# A nanobody against Penicillium brevicompactum eIF5A

The target is eukaryotic translation initiation factor 5A (eIF5A) from Penicillium brevicompactum, a protein that assists the ribosome during translation. The site is an acidic surface made mostly of β-strands.

Target sequence: MSDNDEFENNVAQTGEGQGATYSVPVSTLRKNGHVVIDGRPCRLLQVSTTTEGSDLVAEDLFTDQEIEASLPSDATVNVPTVSRKDYQLVNVDDDEGMLNLQDIEGTPRDDIRIPNGTLGDQIKADFADGKDLVVMILSAMGESKPISVREATKAE

Starting nanobody (VHH): QVQLQESGGGLVQAGGSLRLSCAASGTIDSDNTMGWYRQAPGKERELVAGISYGGSTDYADSVKGRFTISRDNAKNTVYLQMNSLKPEDTAVYYCAVYRPIGGYKIRIIYYWGQGTQVTVSS

Structure prediction before any mutation:
Amino acid sequence: MSDNDEFENNVAQTGEGQGATYSVPVSTLRKNGHVVIDGRPCRLLQVSTTTEGSDLVAEDLFTDQEIEASLPSDATVNVPTVSRKDYQLVNVDDDEGMLNLQDIEGTPRDDIRIPNGTLGDQIKADFADGKDLVVMILSAMGESKPISVREATKAE
Amino acid sequence: QVQLQESGGGLVQAGGSLRLSCAASGTIDSDNTMGWYRQAPGKERELVAGISYGGSTDYADSVKGRFTISRDNAKNTVYLQMNSLKPEDTAVYYCAVYRPIGGYKIRIIYYWGQGTQVTVSS
Repeated sequence: MSDNDEFENNVAQTGEGQGATYSVPVSTLRKNGHVVIDGRPCRLLQVSTTTEGSDLVAEDLFTDQEIEASLPSDATVNVPTVSRKDYQLVNVDDDEGMLNLQDIEGTPRDDIRIPNGTLGDQIKADFADGKDLVVMILSAMGESKPISVREATKAE
Repeated sequence: QVQLQESGGGLVQAGGSLRLSCAASGTIDSDNTMGWYRQAPGKERELVAGISYGGSTDYADSVKGRFTISRDNAKNTVYLQMNSLKPEDTAVYYCAVYRPIGGYKIRIIYYWGQGTQVTVSS
């Protein structure tokens, strides 16, 4: 049994893409792919593979924490299902620090925090300018965050 | 928030020595390791040496016997004495604060310095 089999078993398989993970050999991992390390969904920044194993440099998708891992060559790892979905920005609730979003079917989503840093500043400024905004939400393993904003086109 | 400031880099001939220092501003948890990474042009970043609060050390195989890491906990400063330098040691050296996790070799990296250039001429 490899240590990575325990990581695979800690992640529940869920329907419809939320929280789902799947198991792969470590040898299939590539830069800019994804991996679960220590229960966290991560993007691979660097993968170095030898006959002795793989050395991974990764970044937590949500906390930006950098994590390195060394795995044996016969290990299996979990990979998160990562989704990206566009939402219309309906309002910015500055008092609660939240975005009020709506998907294409009209379903509200109000559980997303205004992101820190330049993205959050851009969202607030552009919304205050009266722009119609589309916010892309990245989701994996039950967590979600805004990753980009753009002005909507007429077709949207 | 912790800031790391490296010093001591420079140009040296092969066989020479340099001593790097990294001072941390702010509080570092005693469970964290301080250490040095390096990145040569066109290569991936690699761990060179680390030292825990309690003084336990770890070294990359390529530097064992030539480099010595030490730590002054009162000053939150880590030092890397680099002896018998080789051209392949040429790199930007980065100070880092990280926490190793038990089990497999997992390192959670909290802080990076800005880096200091070490150039070893032949």

Every structure and effect described here is computed, and none is measured. Numbering is sequential along each chain and follows no antibody scheme.

In the starting model, the binder's CDR3 runs alongside the target strand from Q65 to S70. Binder K105, R107 and I109 pair backbone to backbone with target S70, E68 and E66, respectively. From the binder's framework, Y37, R45 and W112 make polar contacts with those glutamates, while E44 hydrogen-bonds to target Q46 and S48. Each mutant is compared with the parent sequence, meaning the best design up to that point.

## CDR3 beside target Q65 and E66

One would expect the Y110W mutant to bind more weakly than the parent sequence. Binder Y110 lies against target Q65, whereas the tryptophan version has no reliably modelled pose. The larger ring may be hard to accommodate, and tyrosine stays.

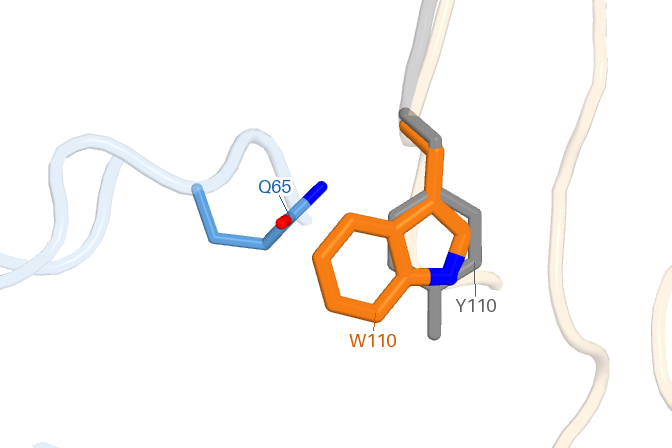
Y110W beside target Q65, with the old side chain in gray, the new one in orange and target residues in blue. In every panel, a dashed line is a polar contact in that particular model; only those that persist from model to model count as bonds in the text.

I108N yields a binder predicted to grip the target far less firmly. Binder I108 rests on target Q65, and with asparagine the complex cannot be placed with confidence. A small polar amide probably fails to supply the packing surface of isoleucine.

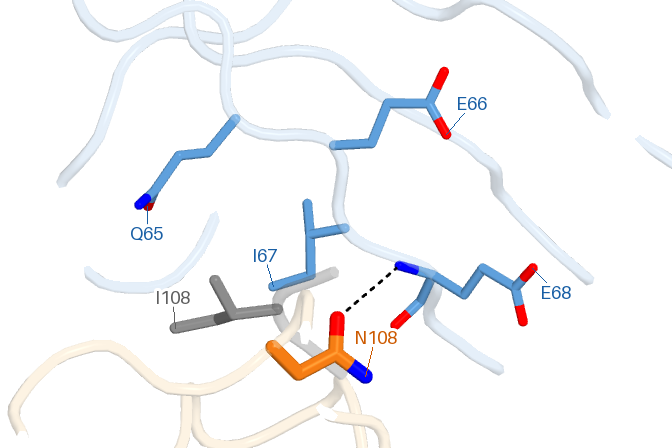
I108N with target Q65, E66, I67 and E68.

When I109L is introduced into the parent sequence, predicted binding improves. Leucine keeps the backbone hydrogen bonds to target Q65 and E66 and the packing against E66 and E68, while binder R107 stops packing against target E68. These contacts do not explain the gain, though moving the side-chain branch away from the backbone may ease the fit. I109L is carried forward.

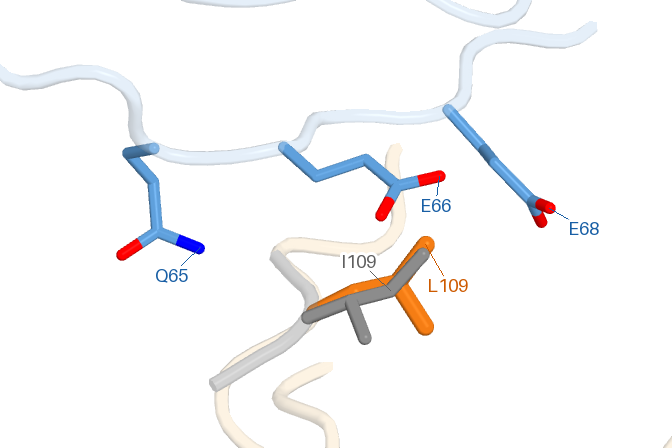
I109L with target Q65, E66 and E68.

With L109Y, the modelled complex seems far more loosely bound. Leucine sits over target E66 and E68 within the paired strands, and the tyrosine mutant finds no dependable pose. A long, rigid ring may not fit there while the backbones stay paired.

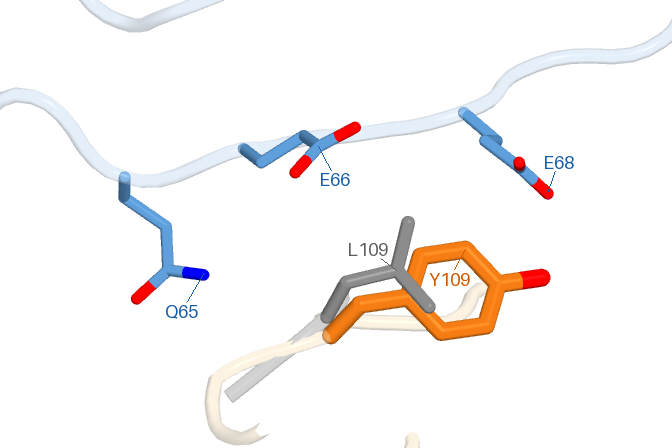
L109Y laid onto the parent's pose, with target Q65, E66 and E68.

## CDR3 beside target E68 and I37

One would expect the R107Y mutant to bind far more weakly than the parent sequence. Binder R107 holds target E68 through both a backbone hydrogen bond and a salt bridge, and the mutant's placement is uncertain. Tyrosine has no positive charge to offer the glutamate, which is a likely cause.

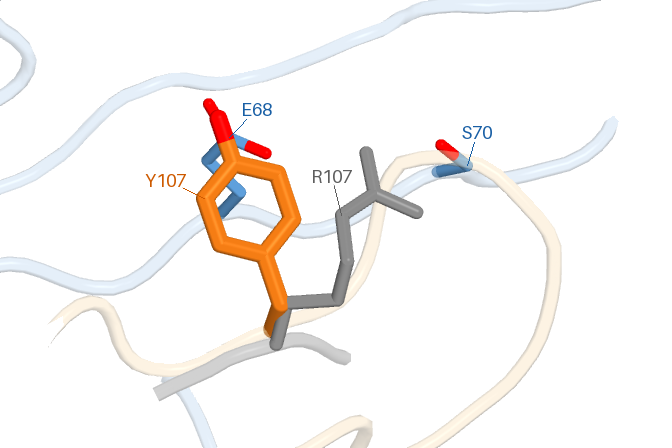
R107Y laid onto the parent's pose, with target E68 and S70.

I106L yields a binder expected to hold the target much less firmly. Binder I106 makes a hydrophobic contact with target I37, but leucine gives no trustworthy arrangement of the complex. The two side chains are isomers, so shape appears to matter here.

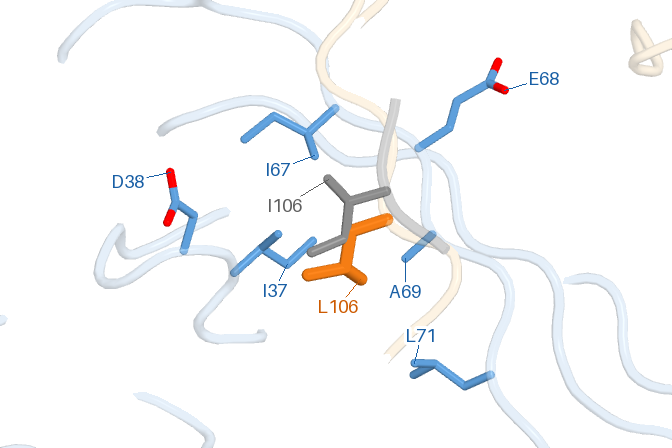
I106L with nearby target residues, including I37, I67 and A69.

## CDR3 along the target strand and its flanks

When Y110L enters the parent sequence, computed binding improves. Tyrosine lies against target Q65, while leucine only grazes it. Elsewhere, binder R107 regains its packing against target E68, and binder I101 eases away from target D38. The benefit may therefore be indirect, arising from how CDR3 settles. Y110L is carried forward alongside I109L.

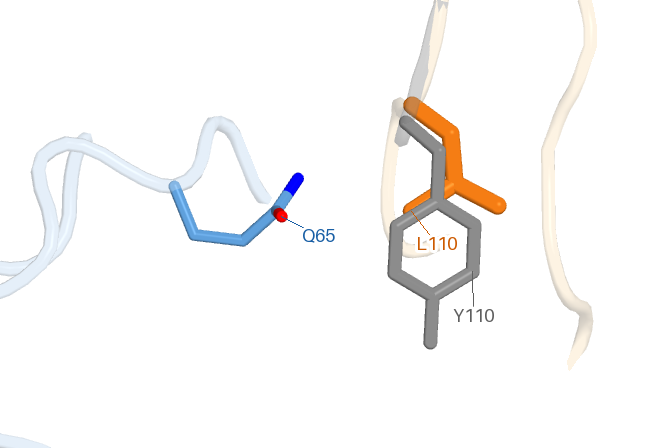
Y110L beside target Q65.

With I106V, the predicted complex seems far more loosely bound. Valine still meets target I37, as isoleucine does, so no lost contact accounts for the drop. It keeps the β-branch but is one carbon smaller, and may fill this hydrophobic spot less completely.

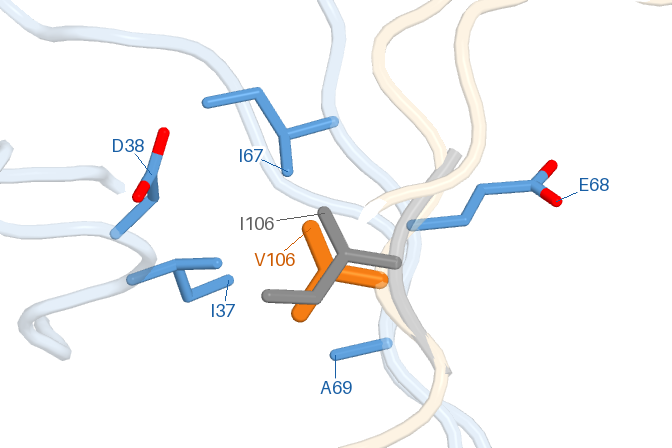
I106V with target I37, D38, I67, E68 and A69.

One would expect the I108R mutant to bind more weakly than the parent sequence. Isoleucine now lies against target Q65 and I67. Arginine keeps both contacts, hydrogen-bonds to Q65, and reaches target D38 with packing and a salt bridge. However, binder L109 loses its backbone hydrogen bond to target Q65, and binder W112 loses its bond to target E66. The new charge pair may not repay the disturbance along the strand and the cost of shedding water.

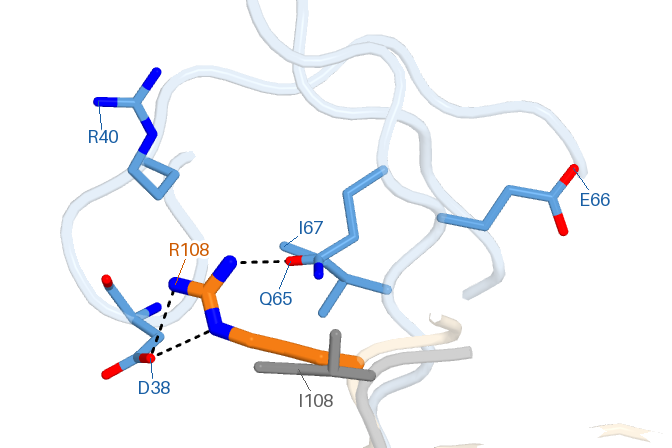
I108R with target D38, R40, Q65, E66 and I67.

## Binder position 109 over the target glutamates

L109I yields a binder predicted to grip far less firmly. This replacement restores the starting residue, now next to binder L110, and its contacts with target Q65, E66 and E68 match those of leucine. The contacts again offer no explanation, but the predictions prefer leucine in both backgrounds.

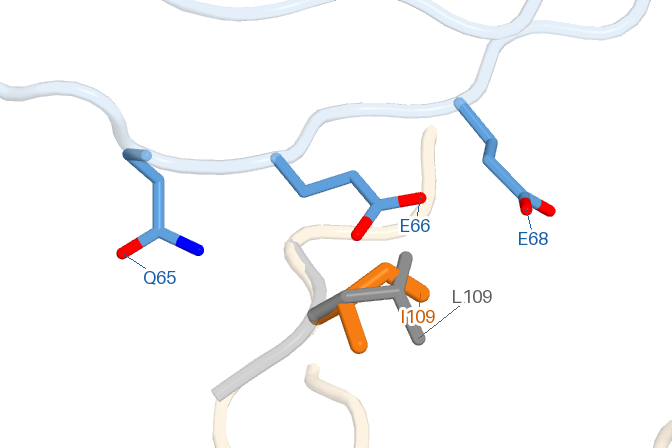
L109I with target Q65, E66 and E68.

When L109F is introduced, predicted binding declines sharply. Phenylalanine retains leucine's backbone pairing with target E66 and its packing on both glutamates, but loses the hydrogen bond to target Q65. Binder R107 also stops packing against target E68, and binder W112 releases target E66. The ring plausibly pushes its neighbours out of position.

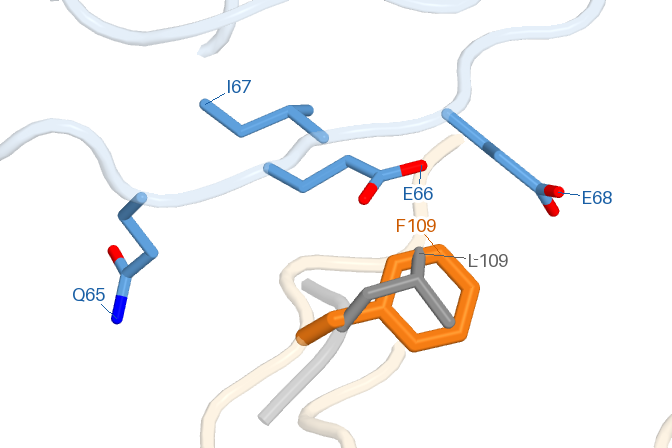
L109F with target Q65, E66, I67 and E68.

With L109R, the computed complex seems much more loosely bound. A positive charge might look well suited to target E66 and E68, yet no convincing pose emerges. Glutamates also have nonpolar methylene groups, and a compact leucine may cover these better than a long, charged arginine.

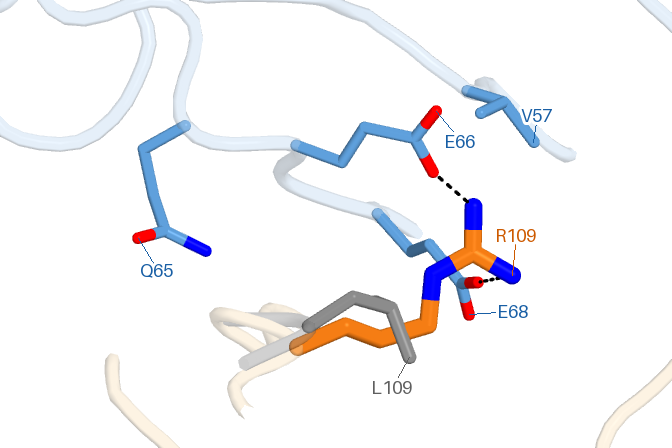
L109R with target V57, Q65, E66 and E68.

## CDR3 around target I37, D38 and Q65

One would expect the I101F mutant to bind far more weakly than the parent sequence. Binder I101 only brushes target D38, whereas phenylalanine presses against it, and the bond from binder W112 to target E66 disappears. Covering a carboxylate with a ring that offers no hydrogen bond may be costly.

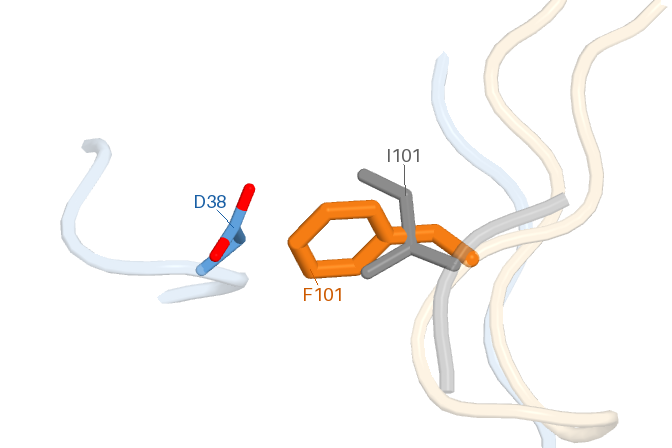
I101F beside target D38.

L110K yields a binder predicted to grip about as firmly as the parent sequence. Both side chains make only glancing contact with target Q65, which may be why a charge is tolerated. Binder W112 loses its hydrogen bond to target E66 here too, suggesting that this loss alone does not explain the earlier declines. Leucine stays.

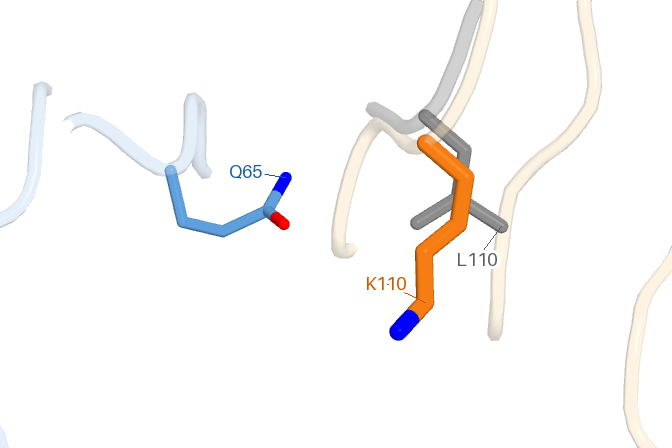
L110K beside target Q65.

When I106M is introduced, modelled binding declines. Methionine lies against target A69 instead of I37, while binder I101 gains packing against target D38 and binder W112 loses its bond to target E66. The flexible, unbranched chain appears to be a poor substitute for isoleucine's fit against target I37.

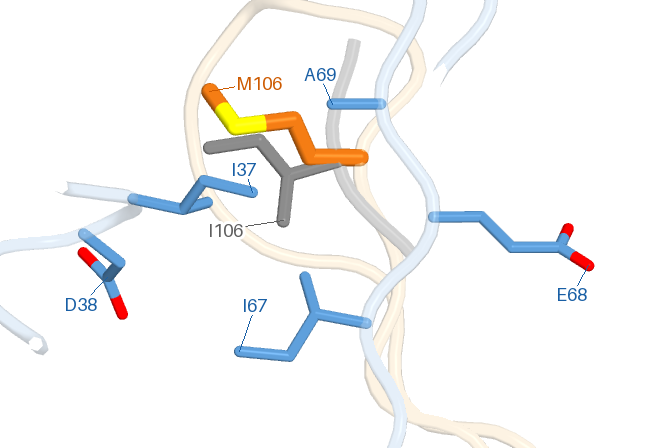
I106M with target I37, D38, I67, E68 and A69.

With I108Y, the predicted complex seems more tightly bound. Tyrosine preserves isoleucine's contacts with target Q65 and I67 and adds packing and a hydrogen bond to target D38. The bond from binder W112 to target E66 is lost, but binder L109 keeps its backbone bond to target Q65, unlike in the arginine mutant. A broad ring with a polar tip seems able to reach D38 without upsetting the strand. I108Y is carried forward.

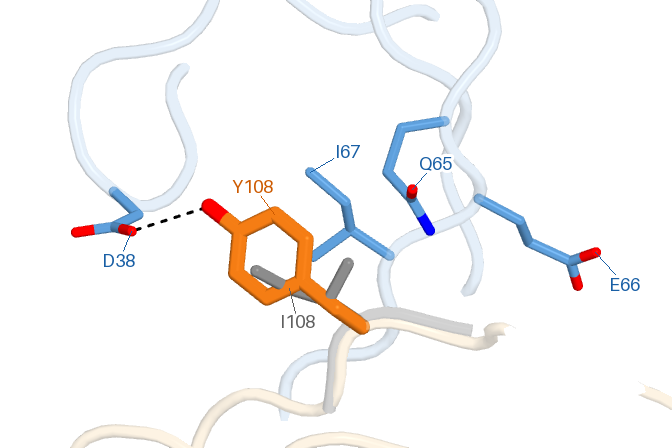
I108Y with target D38, Q65, E66 and I67.

One would expect the P100N mutant to bind about as tightly as the parent sequence. Neither residue at this early CDR3 position makes a lasting contact with the target, although binder R107 loses its packing against target E68. Proline's rigidity appears dispensable, but the replacement brings no clear gain and is not kept.

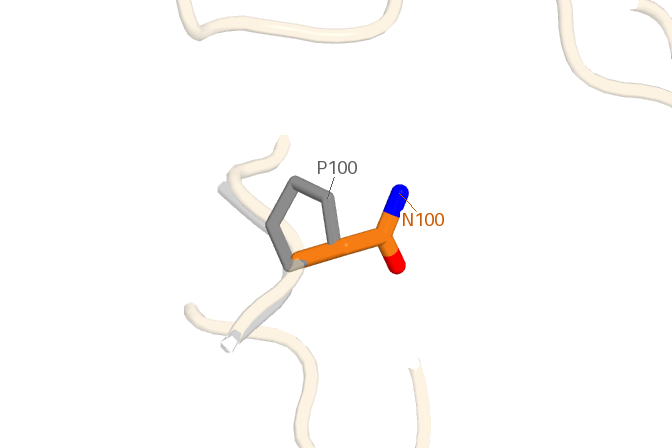
P100N, with no target residue close enough to be drawn.

Y108G yields a binder expected to grip far less firmly. Glycine removes the side chain that spans target D38, Q65 and I67, and the mutant cannot be positioned reliably. Lost packing and a more flexible backbone probably both contribute.

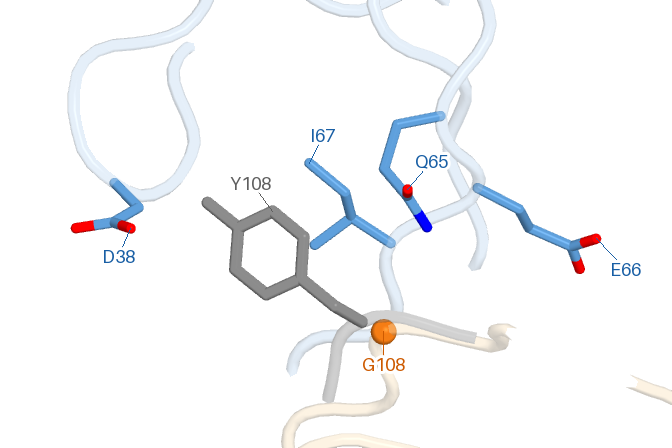
Y108G laid onto the parent's pose, with target D38, Q65, E66 and I67.

## The whole interface

The best design combines I108Y, I109L and Y110L. It is predicted to bind far better than the starting nanobody, with moderate confidence in the modelled interface.

Final sequence: QVQLQESGGGLVQAGGSLRLSCAASGTIDSDNTMGWYRQAPGKERELVAGISYGGSTDYADSVKGRFTISRDNAKNTVYLQMNSLKPEDTAVYYCAVYRPIGGYKIRYLLYWGQGTQVTVSS

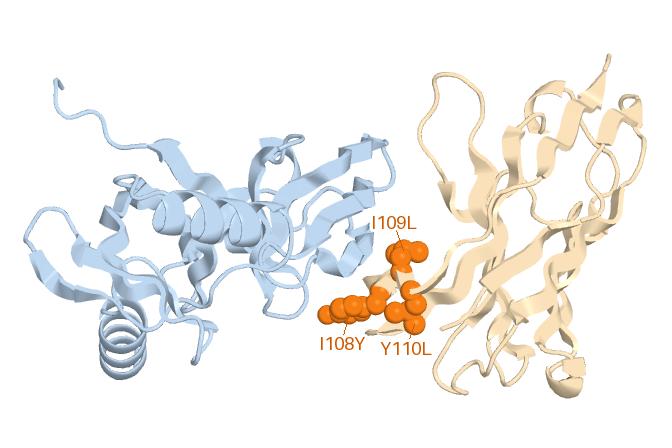
The final complex, with the target in pale blue, the binder in pale orange and the side chains of I108Y, I109L and Y110L as orange spheres.

The predictions favor a CDR3 that pairs with the target strand through the backbones of binder K105, R107 and L109. Framework Y37 supports it at target E68, and framework E44 at target Q46 and S48, though neither is tested by replacement.

Among the side chains tried, the predictions favor isoleucine at binder position 106 against target I37, and arginine at 107 for the salt bridge to target E68. At binder position 108 they favor tyrosine, which covers target Q65 and I67 and hydrogen-bonds to D38, and at 109 leucine over target E66 and E68. Binder position 110 makes little contact in the final design, and leucine or lysine appears to suit it better than an aromatic ring.

On the binder, the predictions argue against even conservative replacements at 106, tyrosine at 107, and glycine, asparagine or arginine at 108. They also disfavor aromatic rings, arginine or isoleucine at 109, and phenylalanine at 101. Although the site is acidic, none of the added positive charges improves predicted binding, so side-chain fit and intact backbone hydrogen bonds appear to be the better guides.